# Reading a nanobody's interface with NapD

The nanobody covers a patch of β-strands and neighbouring loops on NapD, a chaperone from Vibrionaceae. The middle of this surface is largely hydrophobic, with a lysine and several glutamates around it and an acidic tail running off one end.

NapD sequence: MNEYHVSSLVVHAAAEQIESVTSEIEKIPGAEVPASSEVGKLVVVIEGESRGGLLDKFEQIKALPGVLAATLVFHQVEEEEPDNALEGVGQ

Starting nanobody: QLQLVESGGGLVQAGGSMRLSCAASGFIGFHDMGWHRQAPGKQRELVAKILFDVTSYDDSVKGRFTISRDNTKNTVYLQMNSLKVEDTAVYYCAAVERRYGRSYQYWGQGTQVTVSS

The predicted pose of the binder on its target:
């Protein structure tokens, strides 16, 4: 049985570095930036199979050039199979 | 299945204000929530989105529209100020739910906003 962890962060980036910070975050496996503002506030979602792995990704994001702050705002553990659990809309 | 119902549309004079509401049938605190609009003969376009406290807007509405959310009421709002005739459209509420690497998108039925000169 595998646990799957999902965390949402609010990341503050320097306004002139929003694009570079977004690009660097999206290079991290299991990380994405589903929302951003022009003032440098980003939502970052990280996911993985362990809390330790997520903490490593969180620290990596905090260390990126242009990141002024990062705050964990949500954490969820899912116990679903990764390859066939949810198929199609509304299932 | 998440259901979304828009309300608050209608007729308004240019320069006026209007507030749209989107009531959800369930908890939306973690959803990427947005307002889209479709003017006659045009494709549907994103107007505003909110995820947690992070908001973004189409350039055509910046400074005039404000998206907000009340998670205790499972409701998303769009405050529209300084309305222009070109804001006339059907406005749709949308939600994106992320689950275990998948995205599910839900739409409301739309509410008409008509801005008269």
């Amino acid at each position: 049985m595998n646990e799957y962890h999902v965390s949402s962060l609010v990341v503050h980036a320097a306004a002139e570095q929003i694009e570079s910070v977004t690009s660097e975050i999206e290079k991290i496996p299991g990380a994405e930036v589903p929302a951003s503002s022009e003032v440098g506030k980003l939502v970052v979602v990280i996911e993985g199979e362990s809390r330790g792995g997520l903490l490593d990704k969180f620290e990596q994001i905090k260390a990126l050039p242009g990141v002024l702050a990062a705050t964990l705002v949500f954490h969820q553990v899912e116990e679903e199979e990764p390859d066939n659990a949810l198929e199609g809309v509304g299932q | 299945q998440l259901q979304l119902v828009e309300s608050g549309g209608g007729l308004v004079q240019a320069g006026g204000s209007m507030r749209l509401s989107c009531a959800a049938s369930g908890f939306i605190g973690f959803h990427d929530m947005g307002w889209h609009r479709q003017a006659p003969g045009k494709q549907r376009e994103l107007v505003a989105k909110i995820l947690f406290d992070v908001t973004s807007y189409d350039d055509s509405v910046k400074g005039r529209f404000t998206i907000s959310r009340d998670n205790t009421k499972n409701t998303v709002y769009l405050q529209m100020n300084s309305l222009k005739v070109e804001d006339t459209a059907v406005y749709y509420c949308a939600a994106v739910e992320r689950r275990y690497g998948r995205s599910y998108q839900y739409w409301g039925q739309g509410t008409q906003v008509t801005v008269s000169s």

Numbering is sequential along each chain and follows no antibody scheme. All structures and outcomes here are computational predictions, untested by experiment.

At the start, the nanobody's CDR2 lays Leu51, Phe52 and Val54 around NapD's Val43, while CDR3 reaches toward the tail. Each design is made from, and compared with, the best so far, called the incumbent.

## Design 1: F30E, K49S and V54R

Together, F30E, K49S and V54R weaken the modelled interaction. In the incumbent, Phe30 rests on NapD's Phe74, Lys49 hydrogen-bonds to the backbone of NapD's Pro34, and Val54 sits against NapD's Ala35, Ser36, Lys41 and Val43. The variant cannot be placed reliably. Putting charges at two hydrophobic contacts is a plausible cause, though the three effects cannot be separated.

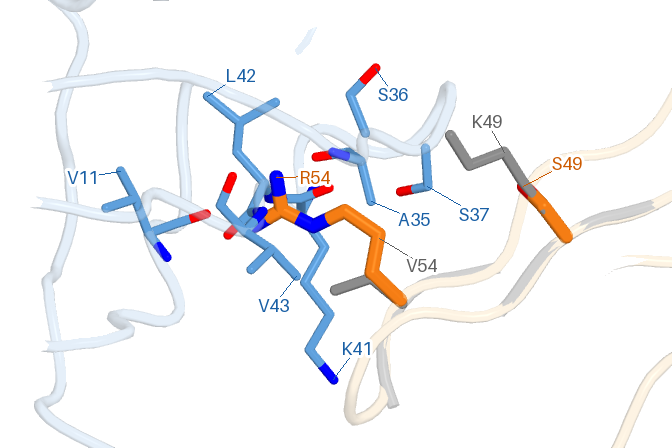
V54R and K49S, laid onto the incumbent's pose near NapD's Ala35, Lys41 and Val43, with old side chains gray, new ones orange and target residues blue. Only one of the repeated predictions is pictured each time, with dashes for its possible hydrogen bonds; only those that persist from model to model count as bonds in the text.

## Design 2: R102I

With R102I, the modelled interaction gets weaker. Arg102 in CDR3 only grazes NapD's Leu86, yet the isoleucine variant has no dependable pose. So slight a contact does not explain the loss.

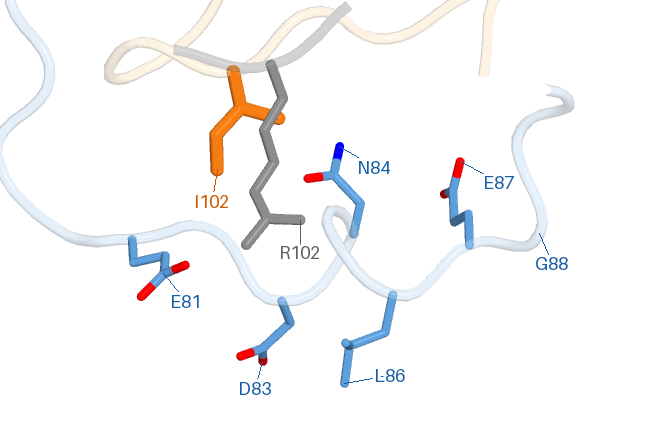
R102I beside NapD's Asp83, Asn84, Leu86 and Glu87.

## Design 3: R99G

R99G also gives a weaker modelled interaction. Arg99 in CDR3 just brushes NapD's Glu78, and with glycine the nanobody's placement becomes uncertain. Losing a positive charge near acidic residues may matter, as may a floppier loop.

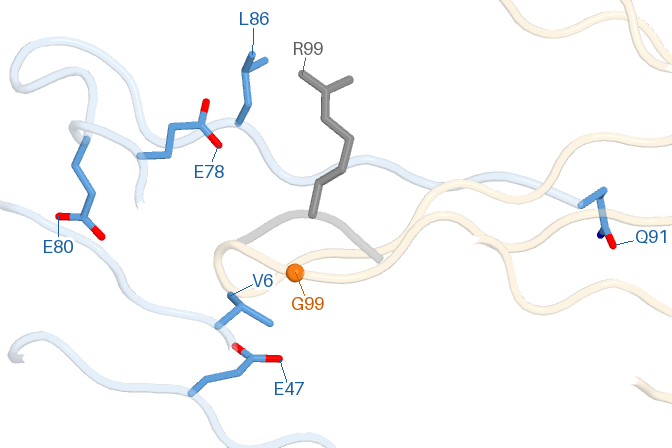
R99G near NapD's Glu47, Glu78 and Glu80.

## Design 4: R102L

The modelled interaction weakens with R102L. Arginine's faint contact with NapD's Leu86 gives way to an unresolved pose. Since two aliphatic replacements fare alike, the acidic tail may prefer a positive neighbour even without a salt bridge.

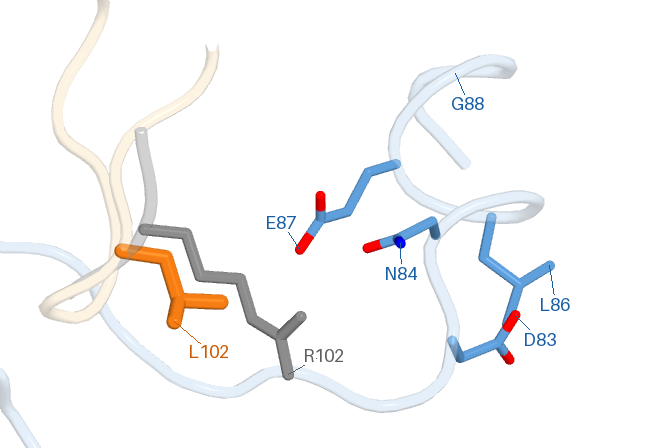
R102L alongside NapD's Asp83, Leu86 and Glu87.

## Design 5: D53T

D53T leaves the modelled interaction about level, and the start remains the incumbent. Asp53 in CDR2 forms a salt bridge with NapD's Lys41, which threonine cannot do. That bridge may contribute little, but the variant's pose is too uncertain to show what replaces it.

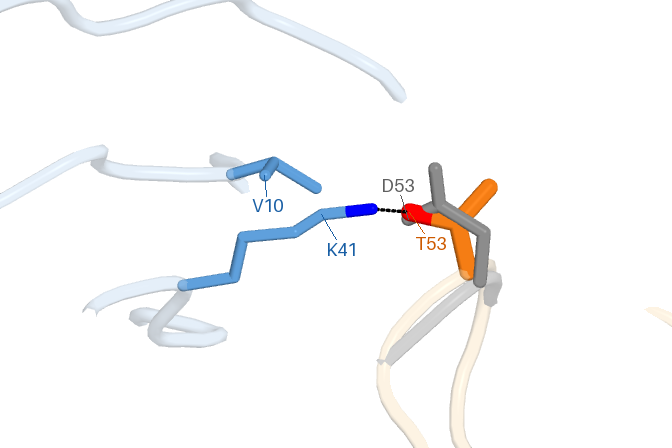
D53T next to NapD's Val10 and Lys41.

## Design 6: R99H, Y100P and Y106N

Combining R99H, Y100P and Y106N in CDR3 makes the modelled interaction weaker. Tyr100 has the most to lose, lying against NapD's Tyr4, Glu78, Glu80 and Pro82 and hydrogen-bonding to the Glu80 backbone. The nanobody's Arg99 hardly touches the target, and its Tyr106 makes no consistent contact. Proline, which removes the aromatic ring and constrains the loop, is only a suspect, since the changes come together and yield no clear pose.

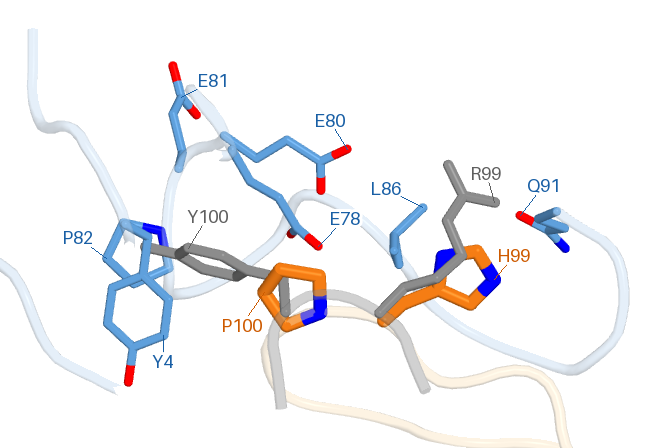
Y100P and R99H, laid onto the incumbent's pose near NapD's Tyr4, Glu78, Glu80 and Pro82.

## Design 7: F30Y, D32E and D53E

F30Y, D32E and D53E together strengthen the modelled interaction, and all three pass into the new incumbent. In CDR1, Tyr30 rests on NapD's Phe74 as phenylalanine does, and Glu32 skims NapD's Pro34 as aspartate does. In CDR2, Glu53 keeps the salt bridge to NapD's Lys41 and adds packing against its Val10. The extra methylene may supply useful reach, but no single change can be credited.

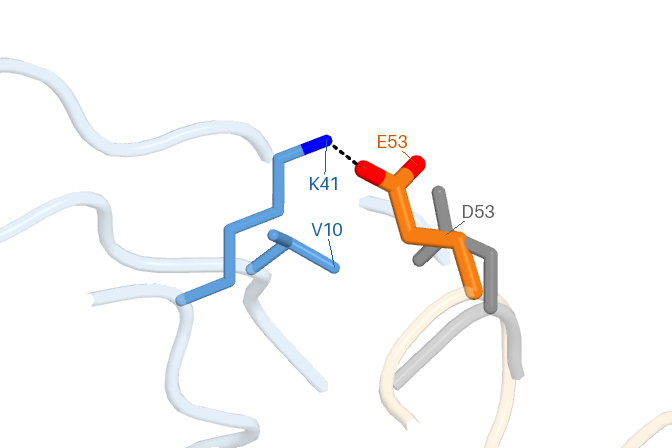
D53E with NapD's Val10 and Lys41.

## Design 8: Y100D

Y100D weakens the modelled interaction. The incumbent's Tyr100 lies along NapD's Tyr4 and Glu78 through Glu81, hydrogen-bonding to the tail's backbone. Aspartate loses those contacts and brings a negative charge close to NapD's Glu78, so lost packing and repulsion probably both contribute.

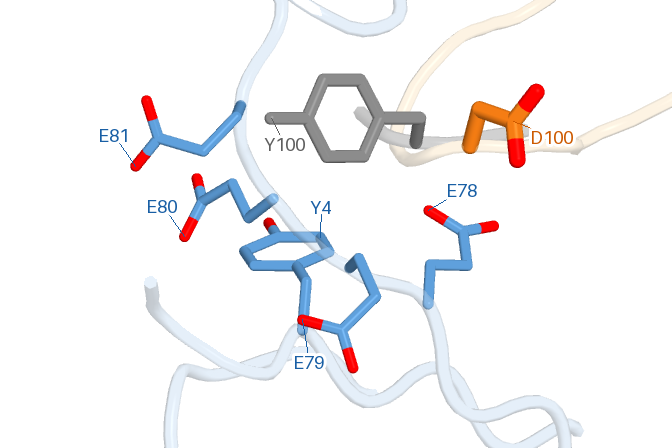
Y100D among NapD's Tyr4 and Glu78 through Glu81.

## Design 9: E53G, R98N and R99H

The modelled interaction gets far weaker with E53G, R98N and R99H. In the incumbent, these three residues form salt bridges with NapD's Lys41, Glu32 and Glu78, respectively, and the first two also touch its Val10 and Pro34. No reliable pose emerges afterward. Removing so much charge pairing at once probably costs more than the remaining interface can absorb.

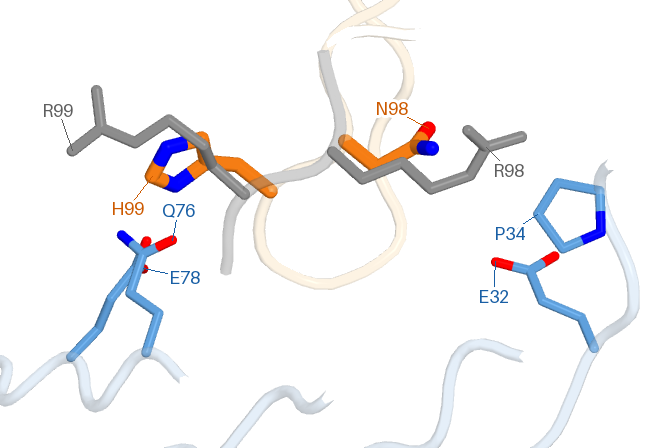
R99H and R98N near NapD's Glu32, Pro34 and Glu78.

## Design 10: F52L

F52L alone greatly weakens the modelled interaction. The ring of Phe52 in CDR2 sits among NapD's Ser8, Val43, Val73 and Phe74, whereas the leucine variant has no settled placement. Leucine is hydrophobic too, but presumably lacks the broad, flat face needed to span this patch.

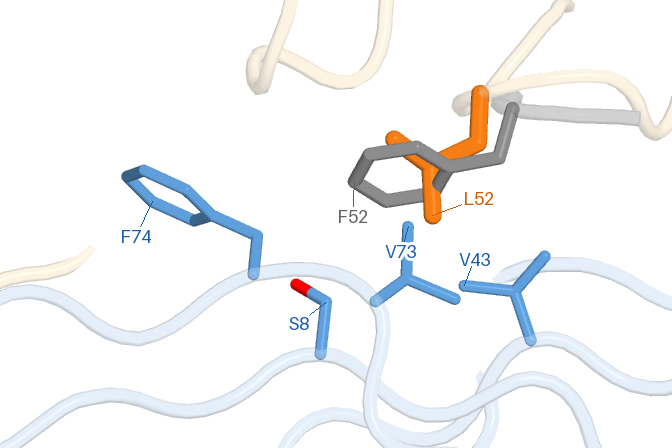
F52L amid NapD's Ser8, Val43, Val73 and Phe74.

## Design 11: S56H

A weaker modelled interaction follows S56H. Ser56 in CDR2 makes only glancing contact with NapD's Ser36, and histidine leaves the pose in doubt. The larger ring might crowd this edge, but the contacts do not establish that.

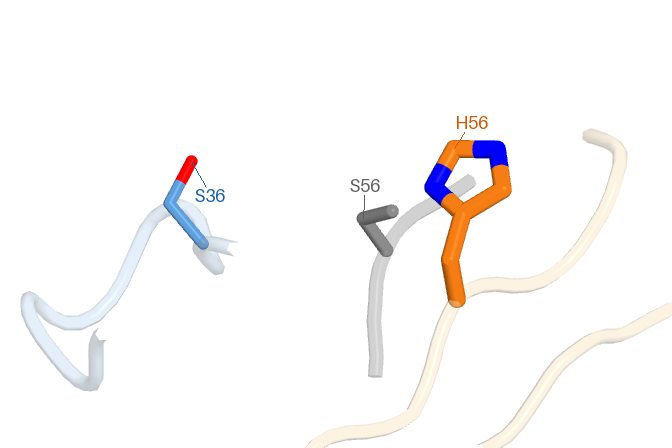
S56H beside NapD's Ser36.

## Design 12: E32I

With E32I in the nanobody's CDR1, the modelled interaction becomes weaker. Isoleucine packs against NapD's Pro34, which glutamate only skims, and the nanobody's Arg98 gains a salt bridge to NapD's Glu47. These apparent gains leave the outcome unexplained, a reminder that added contacts need not improve a design.

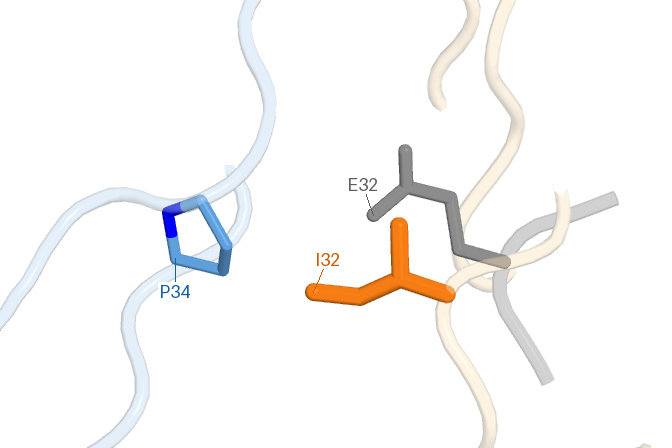
The nanobody's E32I next to NapD's Pro34.

## Design 13: L51V, V54L and R99Y

Taken together, L51V, V54L and R99Y make the modelled interaction much weaker. The incumbent's Leu51 and Val54 both press on NapD's Ala35 and Val43, while its Arg99 pairs with NapD's Glu78. The variant cannot be positioned with confidence. Shortening one hydrophobic side chain and lengthening the other may spoil the fit, and tyrosine cannot keep the salt bridge.

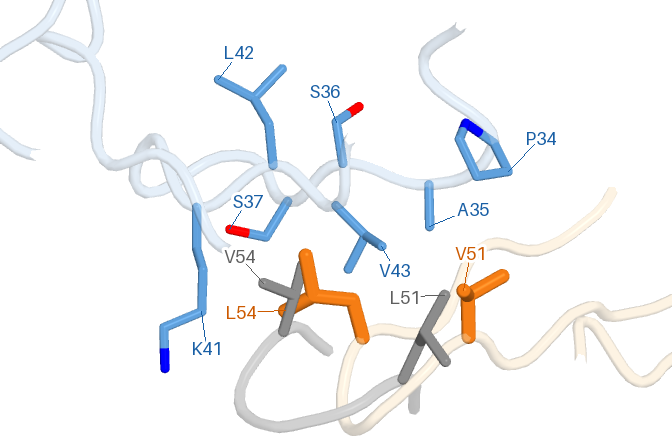
V54L and L51V near NapD's Pro34, Ala35, Lys41 and Val43.

## Design 14: L51F

L51F makes the modelled interaction far stronger and joins the incumbent. Phenylalanine keeps leucine's contacts with NapD's Pro34, Ala35 and Val43 and extends to its Val45, probably covering hydrophobic surface that leucine leaves open. Elsewhere, the nanobody's Tyr100 gains a hydrogen bond to the backbone of NapD's Glu79, and framework Asp59 no longer sits close to NapD's like-charged Glu38.

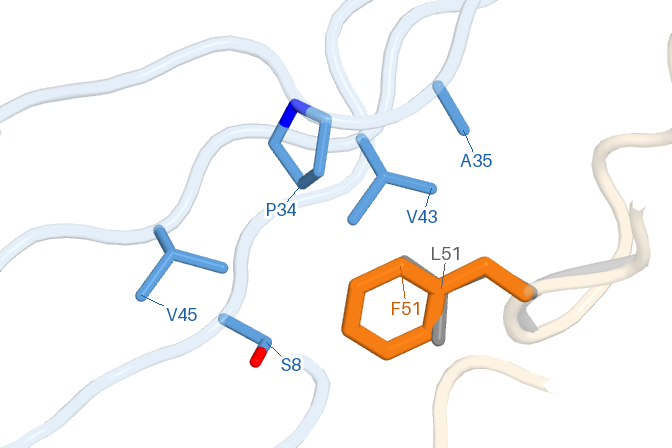
L51F with NapD's Pro34, Ala35, Val43 and Val45.

## Design 15: R98Y

The modelled interaction gets stronger with R98Y, which is carried forward. Arg98 in CDR3 forms a salt bridge with NapD's Glu32 and touches its Pro34 and Val45; tyrosine gives up the bridge and packs against all three. The nanobody's Tyr100 also shifts, leaving NapD's Glu78 and the backbone of Glu79 and Glu80 to lie on Glu47 and Gly48 and hydrogen-bond with Glu49. The gain may come from the ring, the rearranged contacts or both.

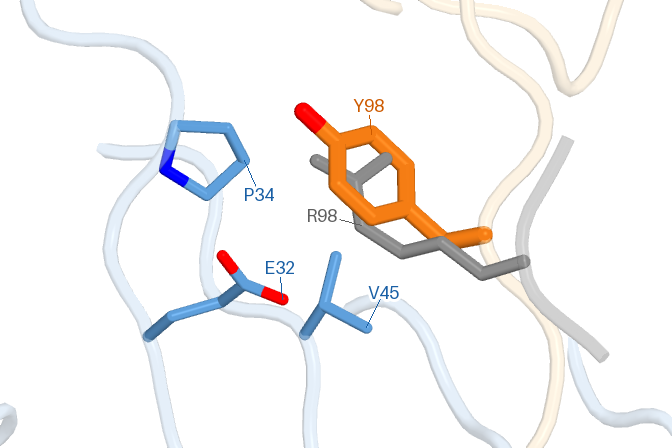
R98Y beside NapD's Glu32, Pro34 and Val45.

## Design 16: Y30G, E53D and R99Y

Y30G, E53D and R99Y weaken the modelled interaction sharply. Glycine nearly abandons tyrosine's contact with NapD's Phe74. Aspartate keeps the salt bridge to NapD's Lys41 but loses glutamate's packing there and on Val10. The new Tyr99 touches and hydrogen-bonds to NapD's Glu78, replacing arginine's salt bridge and its contact with Pro82. The nanobody's Tyr100 also lets go of NapD's Gly48 and Glu49. Several losses probably add up.

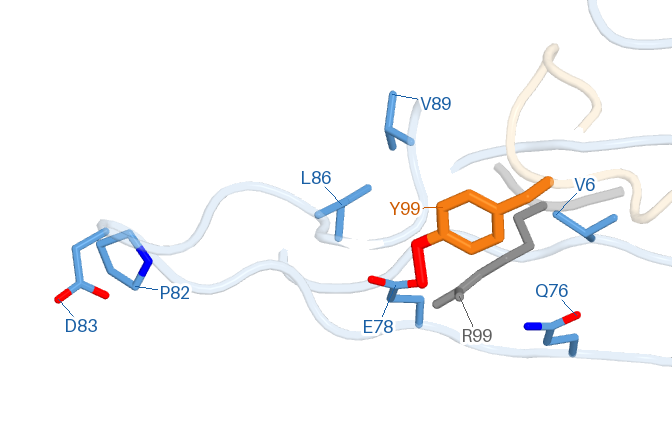
R99Y near NapD's Gln76, Glu78 and Pro82.

## Design 17: F52M

With F52M, the modelled interaction is far weaker. Phenylalanine's seat on NapD's Ser8, Val43, Val73 and Phe74 gives way to an undetermined pose. Flexible methionine, like leucine, is a poor substitute, suggesting that ring shape matters beyond hydrophobicity.

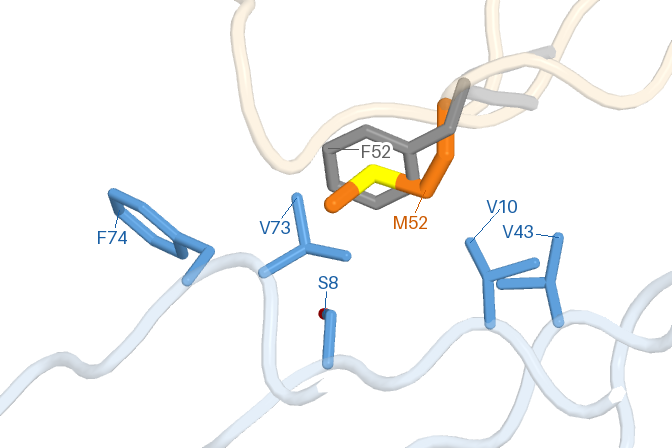
F52M among NapD's Ser8, Val43, Val73 and Phe74.

## The complex and what NapD wants

The best design overall is design 15, carrying F30Y, D32E, L51F, D53E and R98Y. Its modelled interaction is far stronger than the start's, and its interface is predicted with confidence.

Its sequence: QLQLVESGGGLVQAGGSMRLSCAASGFIGYHEMGWHRQAPGKQRELVAKIFFEVTSYDDSVKGRFTISRDNTKNTVYLQMNSLKVEDTAVYYCAAVEYRYGRSYQYWGQGTQVTVSS

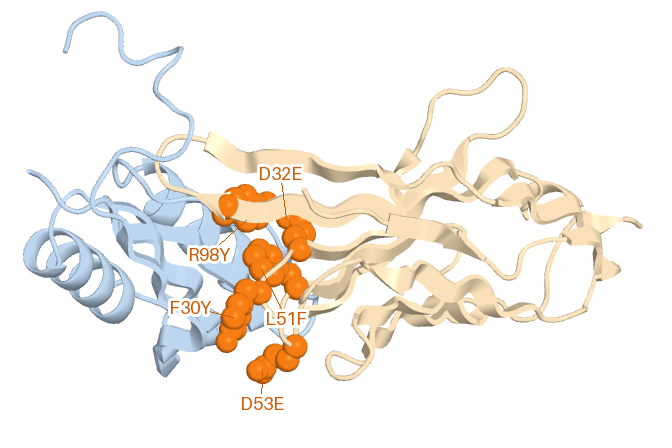
The whole complex, with NapD pale blue, the nanobody pale orange and side chains that differ from the start as orange spheres.

The predictions favor aromatic rings over NapD's hydrophobic strands. The clearest cases are the nanobody's Phe51 and Tyr98, both on NapD's Pro34 and Val45, and its Phe52, on NapD's Val43 and Phe74. Support for the nanobody's aromatic Tyr30, compact Val54, hydrogen-bonding Lys49 and long acidic Glu53 is less direct, because it comes from combined changes.

Toward NapD's acidic edge and tail, the predictions favor arginines at nanobody positions 99 and 102 and tyrosine at 100. They disfavor a negative charge at 100, aliphatic residues at 102, isoleucine at 32, histidine at 56 and, most clearly among the single changes, trading the ring at 52 for leucine or methionine.